The starting design was a 69-residue minibinder directed at a putative regulatory protein from Eubacteriales, SAMN05421659_106152, shown here in what may be a single domain.

Target sequence: MTQLINIGFGNIVNSDKIVAIIAPDSAPAKRLVQNSKETGNVVDATQGRRTRAVIITDSAHVILSALLPETISGRYKGEDNE

Starting design: GSKFLLIIIRDKDGKYYLYIFAENRVFSAELKSLEELKRFIEENEPELRKYMSKSDIENLIRTFAREVQ

Modelled complex:
Amino acid sequence: MTQLINIGFGNIVNSDKIVAIIAPDSAPAKRLVQNSKETGNVVDATQGRRTRAVIITDSAHVILSALLPETISGRYKGEDNE
Amino acid sequence: GSKFLLIIIRDKDGKYYLYIFAENRVFSAELKSLEELKRFIEENEPELRKYMSKSDIENLIRTFAREVQ
Repeated sequence: MTQLINIGFGNIVNSDKIVAIIAPDSAPAKRLVQNSKETGNVVDATQGRRTRAVIITDSAHVILSALLPETISGRYKGEDNE
Repeated sequence: GSKFLLIIIRDKDGKYYLYIFAENRVFSAELKSLEELKRFIEENEPELRKYMSKSDIENLIRTFAREVQ
């Protein structure tokens, strides 16, 4: 059973599609967000607040959250509960 | 992992946008209530079940119900 987690403001994603949750201010994170913007694959879940996490999925989508990466990861259980 | 990426976005007016991205399929709905979600699921269940188990669908409903209170 996939786990659905709140990534701020009632925005939801299924956690088993998350590959990584990284801070937004590194060069790799900025490049990834920029590339995803160019392909239309950025999902903004910040409601205009400062981005604090970049959620990388195993598809082309990248999700921006105003929660800290450690807050989001604390909500994640993984797939081993099947 | 799952065969689908599920994203729900809530706007400031309390309207919800559901996206389910499967391989070459996108299911989407604009929802204001749990009843609208249930109707969307009922209308699309044969196709959704190609990617989502019954327990995945039940989890979606339960999670959304919690978010809309």

The binder laid its first strand along a target strand, with Leu6 and Ile8 making backbone hydrogen bonds to the target's Asn14 and Ile12. Between and beside them, binder residues Leu5, Ile7 and Ile9 covered a surface that included the target's Val43, Thr57, His61 and Ile63. The binder's opening loop reached the target's Asp16 and Lys17, while its second helix lay against the target's Met1, Thr2, Leu4 and Ile12.

All structures and binding effects described here were computed, not measured. Each mutant was built on, and compared with, the best design so far, called the working design.

## Mutant 1: positions 8 and 9

Changing isoleucine 8 to leucine and isoleucine 9 to leucine looked like an improvement in predicted binding, and this became the working design. Leu8 kept the backbone pairing and packing with the target's Ile12, and Leu9 still lay against the target's Asn11 and Val43. The binder's Ser2 lost a hydrogen bond to target Thr2. Leucine branches farther from the backbone and may have fitted more comfortably, but the contacts did not explain the gain or assign it to either mutation.

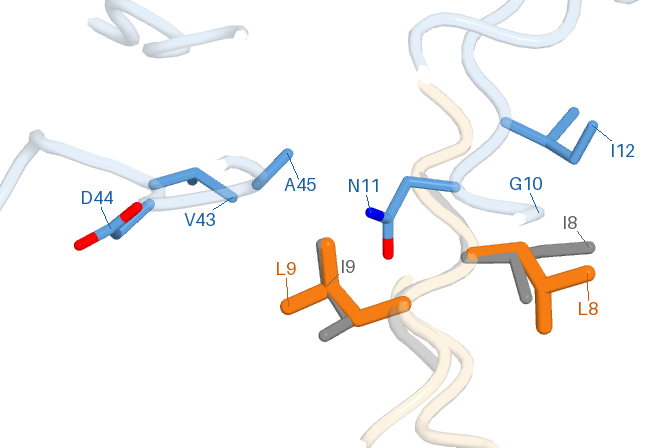
Isoleucines 8 and 9 to leucine near target Asn11, Ile12 and Val43, with old side chains gray, new ones orange and target residues blue. Throughout, dashed lines are the polar contacts of just the one model drawn; only those that persist from model to model count as bonds in the text.

## Mutant 2: positions 5 and 11

Introducing leucine 5 to aspartate and aspartate 11 to asparagine sharply decreased predicted affinity. No reliable bound arrangement emerged. Leu5 had rested against the target's Lys17, Thr57 and His61, where a short, charged group would be costly to bury. Asp11 had only grazed target Gln47, but its share of the loss could not be separated.

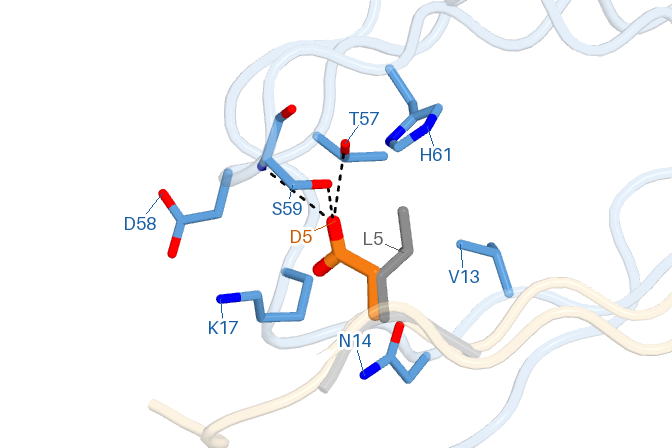
Leucine 5 to aspartate, with target Lys17, Thr57 and His61.

## Mutant 3: position 4

With phenylalanine 4 changed to tyrosine, the binder was expected to bind about equally well, and the working design stood. This loop residue kept its backbone hydrogen bond to target Asn14 but stopped packing on target Thr2, and the binder's Ser55 left target Met1. Neither packing contact appeared essential.

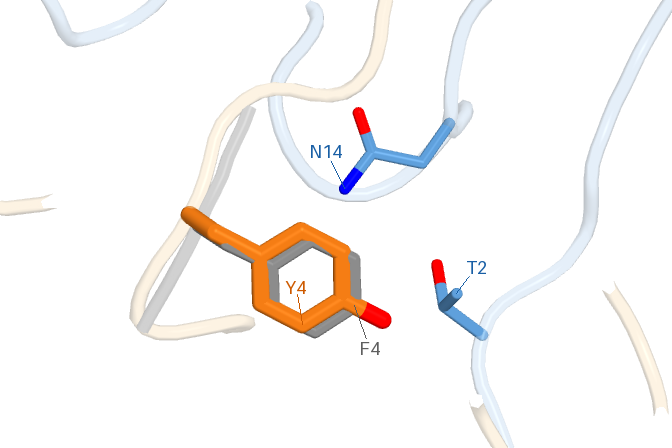
Phenylalanine 4 to tyrosine, beside target Thr2 and Asn14.

## Mutant 4: positions 5 and 8

When leucine 5 to alanine and leucine 8 to methionine were introduced, the prediction was far looser binding. The complex could not be modelled with confidence. Alanine would leave much of Leu5's space by target Thr57 and His61 empty, while methionine would put a more flexible chain against target Ile12. Either could have contributed.

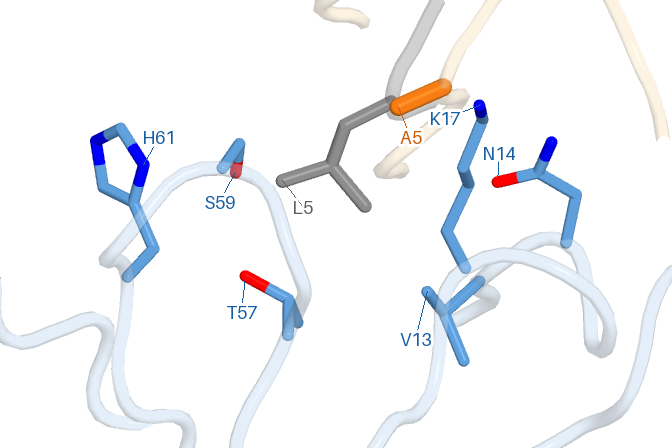
Leucine 5 to alanine, with target Lys17, Thr57 and His61.

## Mutant 5: positions 2 and 11

With serine 2 to asparagine and aspartate 11 to asparagine in place, predicted binding fell steeply. Asn2 hydrogen-bonded to and packed against the target's Thr2 and Asp16, but lacked Ser2's backbone bonds to target Asp16 and Lys17. Asn11 made no consistent contact. The binder's Asp56 gained a bond to target Thr2, and its Ser55 lost touch with target Met1. The new bonds evidently did not make up for what was lost at one or both positions.

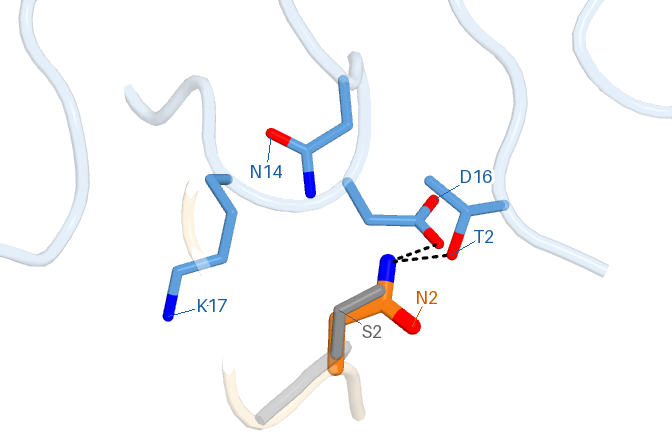
Serine 2 to asparagine, among target Thr2, Asp16 and Lys17.

## Mutant 6: positions 56 and 60

The mutant carrying aspartate 56 to glutamine and leucine 60 to glutamine was predicted to bind far more weakly than the working design. Its placement was uncertain. In the second helix, Asp56 had hydrogen-bonded to the backbone of target Thr2, and Leu60 had just brushed target Leu4. A longer, neutral side chain may have missed that bond, or losing the leucine may have unsettled the helix's packing.

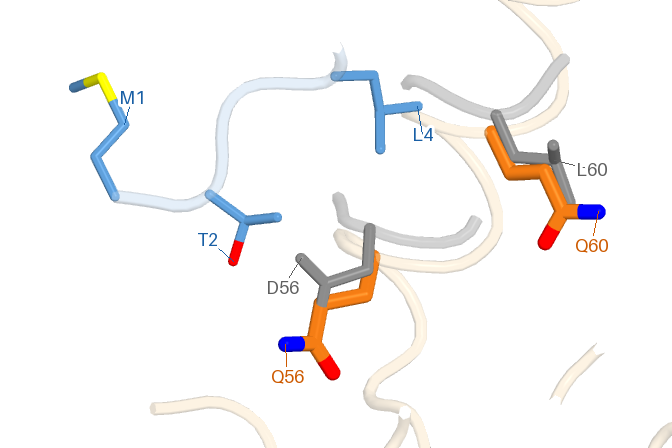
Aspartate 56 and leucine 60 to glutamine, near target Met1, Thr2 and Leu4.

## Mutant 7: position 21

Phenylalanine 21 to tyrosine looked neutral for predicted binding and was not adopted. Both rings, projecting from the second strand, packed against the target's His61. The added hydroxyl found no hydrogen-bond partner on the target.

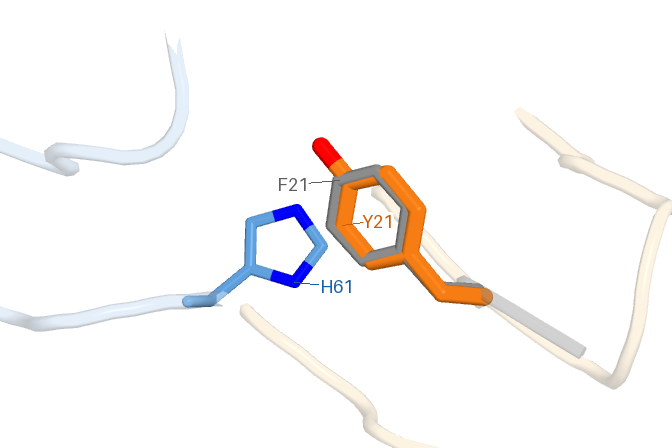
Phenylalanine 21 to tyrosine, beside target His61.

## Mutant 8: positions 1 and 21

Introducing glycine 1 to serine together with phenylalanine 21 to tyrosine increased predicted affinity, and both passed into the working design. Gly1 had scarcely reached the target's Asp16, whereas Ser1 packed against it. Tyr21 stayed on target His61. Since the tyrosine alone had made little difference, the small polar side chain at the terminus was the likelier source of the gain, though it was tested only in this pair.

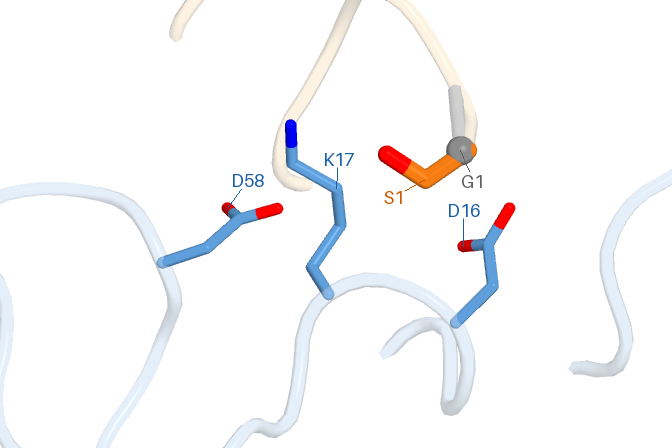
Glycine 1 to serine, near target Asp16, Lys17 and Asp58.

## Mutant 9: position 67

Once glutamate 67 was changed to leucine, the binder was expected to bind better, and the mutation was carried forward. Both residues packed on the target's Ile12 from the second helix. Glu67's initial hydrogen bond to target Asn6 was already absent from the working design, so leucine probably gave up little while replacing a charge with a hydrocarbon better suited to isoleucine.

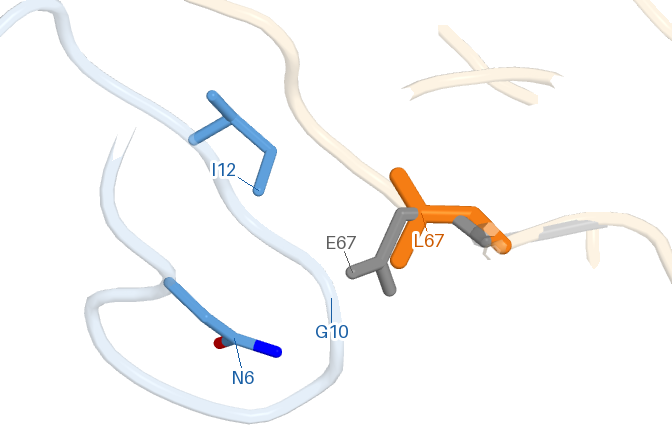
Glutamate 67 to leucine, with target Asn6, Gly10 and Ile12.

## Mutant 10: positions 4 and 12

When phenylalanine 4 to tyrosine and lysine 12 to arginine were introduced, predicted binding held steady, and neither was kept. Tyr4 traded packing on target Thr2 for packing on target Asn14, retaining its backbone bond. Arg12 packed on target Gln47 as lysine had and added a hydrogen bond to its backbone. A loop bond that competes with water may have been worth little.

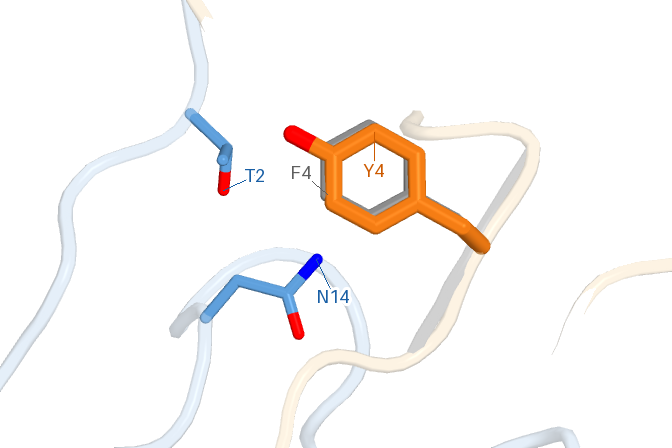
Phenylalanine 4 to tyrosine, beside target Thr2 and Asn14.

## Mutant 11: position 12

With only lysine 12 to arginine in place, predicted binding stayed level, leaving the working design unchanged. This time the arginine hardly met the target's Gln47. Its contact thus varied between mutants with no clear consequence, suggesting that either long, positive side chain would serve.

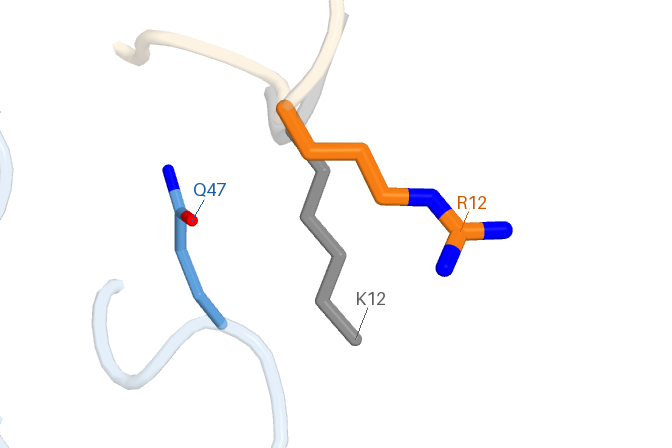
Lysine 12 to arginine, near target Gln47.

## Mutant 12: positions 4 and 11

The mutant combining phenylalanine 4 to tyrosine with aspartate 11 to glutamate was predicted to bind much more weakly. It found no dependable position on the target. Tyr4 had been tolerated twice, so suspicion fell on Glu11, even though the original aspartate made only glancing contact with target Gln47.

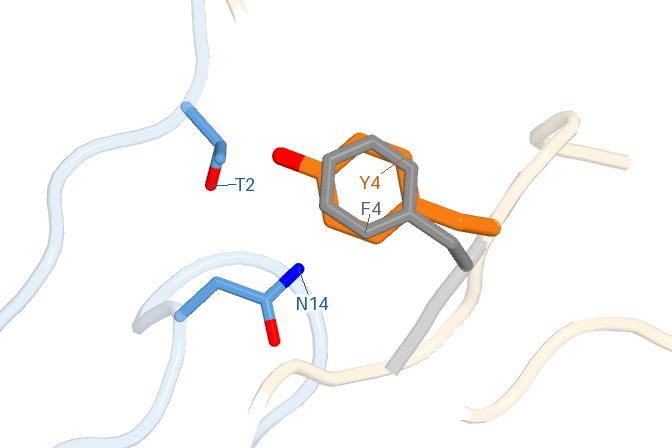
Phenylalanine 4 to tyrosine, laid onto the earlier design's pose near target Thr2 and Asn14.

## Mutant 13: positions 2 and 56

Serine 2 to tryptophan with aspartate 56 to serine looked like a long step backward in predicted binding. No convincing complex formed. Ser2 had hydrogen-bonded to the target's Asp16 and Lys17, and Asp56 to the backbone of target Thr2. A bulky indole may have crowded the first site and a short serine fallen short of the second, but the effects were not separated.

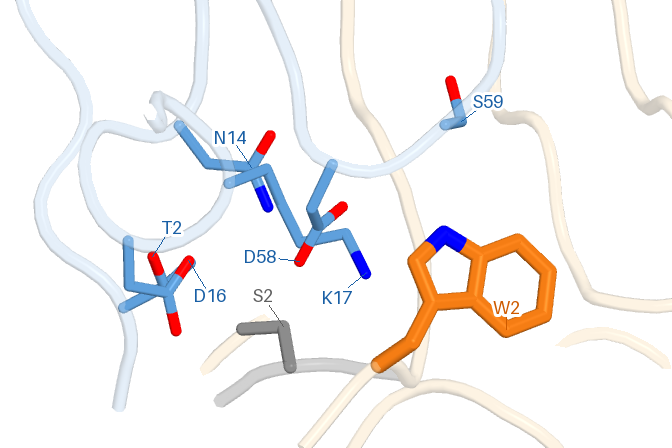
Serine 2 to tryptophan, laid onto the earlier design's pose near target Thr2, Asp16 and Lys17.

## Mutant 14: positions 6 and 7

Introducing leucine 6 to isoleucine and isoleucine 7 to phenylalanine greatly decreased predicted affinity. Ile6 kept one hydrogen bond to target Asn14 but lost the backbone-to-backbone pairing. Phe7 added the target's Val13 and His61 to its existing partners, Val43 and Ile63. The binder's Leu60 gained target Leu4, while its Asn59 lost that residue and its Leu5 lost target Thr57. The larger ring touched more of the target, but the pair may have pushed the strand out of position.

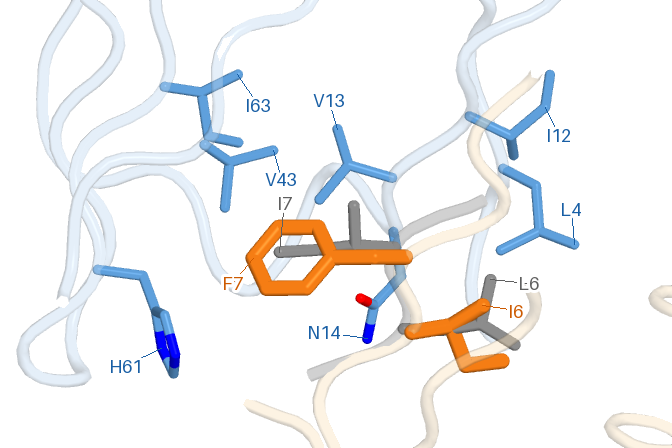
Leucine 6 to isoleucine and isoleucine 7 to phenylalanine, with target Val13, Asn14, Val43, His61 and Ile63.

## Mutant 15: position 11

With aspartate 11 changed to glutamate and nothing else, the binder was expected to bind far worse. Again it could not be placed reliably. One extra methylene sufficed, with the charge unchanged, and this could account for mutant 12. The faint contact with target Gln47 offered no explanation; aspartate may instead have shaped the binder's own turn at the end of the first strand.

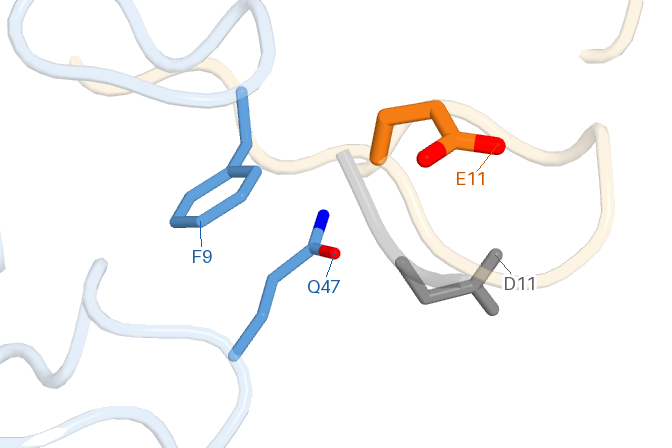
Aspartate 11 to glutamate, laid onto the earlier design's pose near target Phe9 and Gln47.

## Mutant 16: positions 6 and 8

When leucine 6 to phenylalanine and leucine 8 to tyrosine were introduced, the prediction was much looser binding. The bound structure was left unresolved. The two leucines had paired through their backbones with the target's Asn14 and Ile12. Two aromatic rings on the same face of the strand were perhaps too bulky to let the backbones meet.

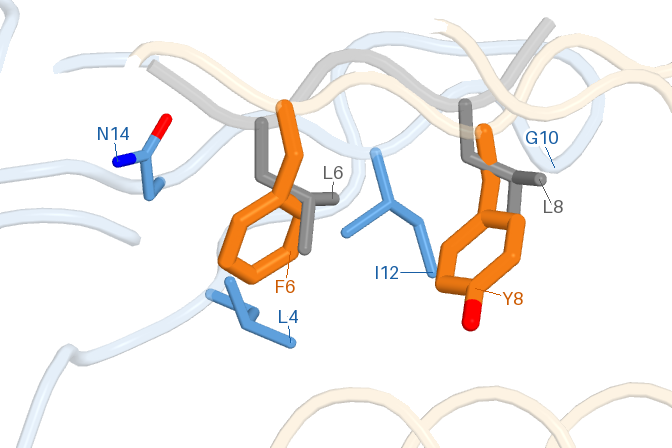
Leucine 6 to phenylalanine and leucine 8 to tyrosine, with target Leu4, Ile12 and Asn14.

## Mutant 17: positions 11 and 63

With aspartate 11 to glutamine and threonine 63 to tyrosine in place, predicted binding fell a long way. Gln11 had no lasting target contact. Tyr63 packed on the target's Leu4 and Ile12 as threonine had, although the binder's Asn59 lost its contact with that leucine. Because every mutant lacking Asp11 had fared badly, the tyrosine could not be judged separately.

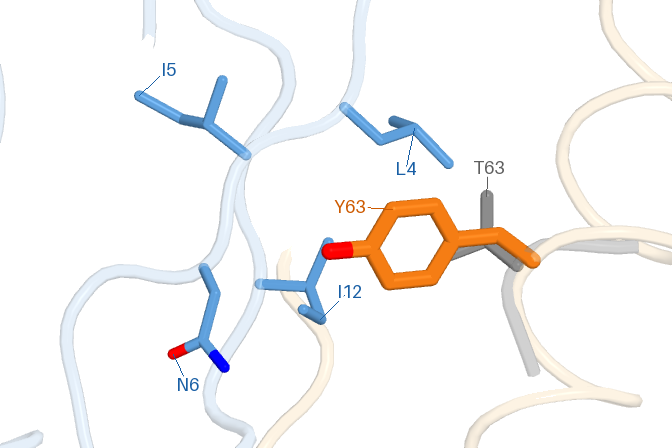
Threonine 63 to tyrosine, near target Leu4, Asn6 and Ile12.

## Mutant 18: positions 21 and 55

The mutant with tyrosine 21 to glutamate and serine 55 to proline was predicted to bind on a par with the working design and was not retained. Glu21 replaced ring packing on target His61 with a hydrogen bond, and Pro55 packed on target Met1 as serine had. Histidine can partner either a ring or a carboxylate, which may explain the tolerance.

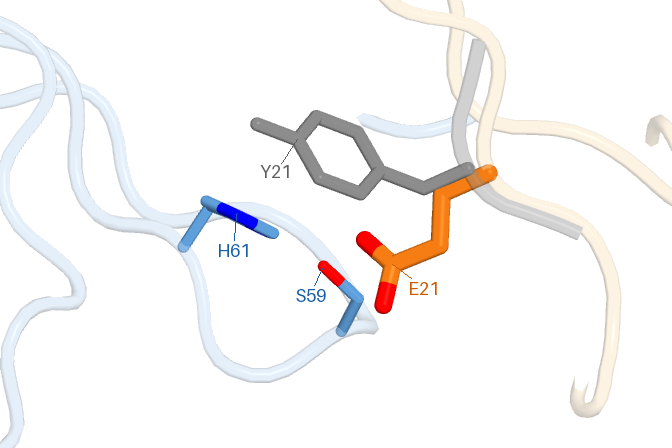
Tyrosine 21 to glutamate, with target Ser59 and His61.

## Mutant 19: position 6

Leucine 6 to isoleucine alone looked like a step backward in predicted binding. Ile6 gained packing on target Leu4 and kept one bond to target Asn14, but the backbone pairing and the binder's Asn59 contact with target Leu4 were lost, as in mutant 14. Branching next to the backbone probably disturbed the pairing. The loss was smaller than in that double mutant, suggesting that Phe7 had added a cost of its own.

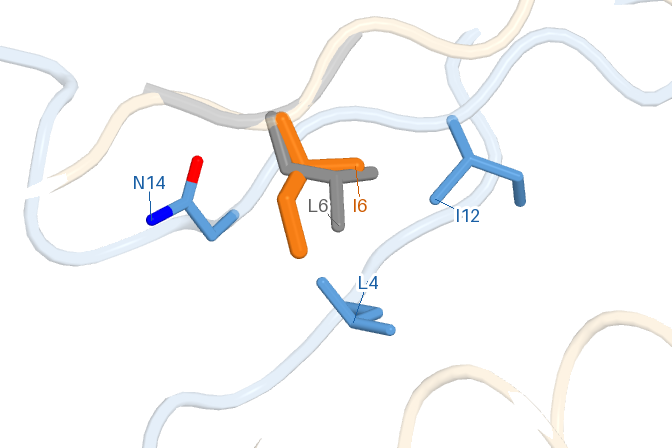
Leucine 6 to isoleucine, with target Leu4, Ile12 and Asn14.

## The final design and the target's preferences

The best design overall was mutant 9, carrying Ser1, Leu8, Leu9, Tyr21 and Leu67. It was predicted to bind far better than the starting design, through a confidently modelled interface in which Leu9 also reached the target's Ala45.

Final design: SSKFLLILLRDKDGKYYLYIYAENRVFSAELKSLEELKRFIEENEPELRKYMSKSDIENLIRTFARLVQ

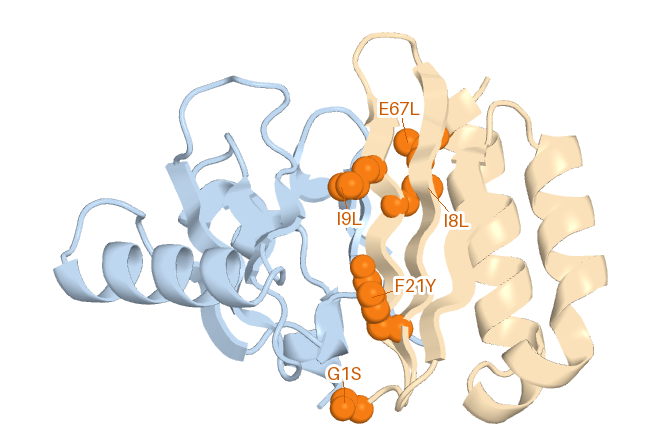
The whole final complex, with the target pale blue, the binder pale orange and side chains that differ from the start as orange spheres.

The predictions favored a binder strand paired through positions 6 and 8 with the target's Asn14 and Ile12, and lined with aliphatic side chains: leucine at 5, 6, 8 and 9 and isoleucine at 7. They also favored leucine over glutamate at binder position 67, against target Ile12. The polar edges did best with small serines at binder positions 1 and 2, by target Asp16, and aspartate at 56, by target Thr2, although this evidence came from paired mutations. Binder positions 4, 12, 21 and 55 tolerated the alternatives tried.

The changes to avoid, on these predictions, were replacing the binder's Asp11, despite its slight contact, and putting isoleucine at position 6. Mutants with aromatic rings at binder positions 6 to 8, or with a small or charged residue at 5, also fared poorly, though always alongside another mutation. Additional contacts did not compensate when the strand pairing was lost.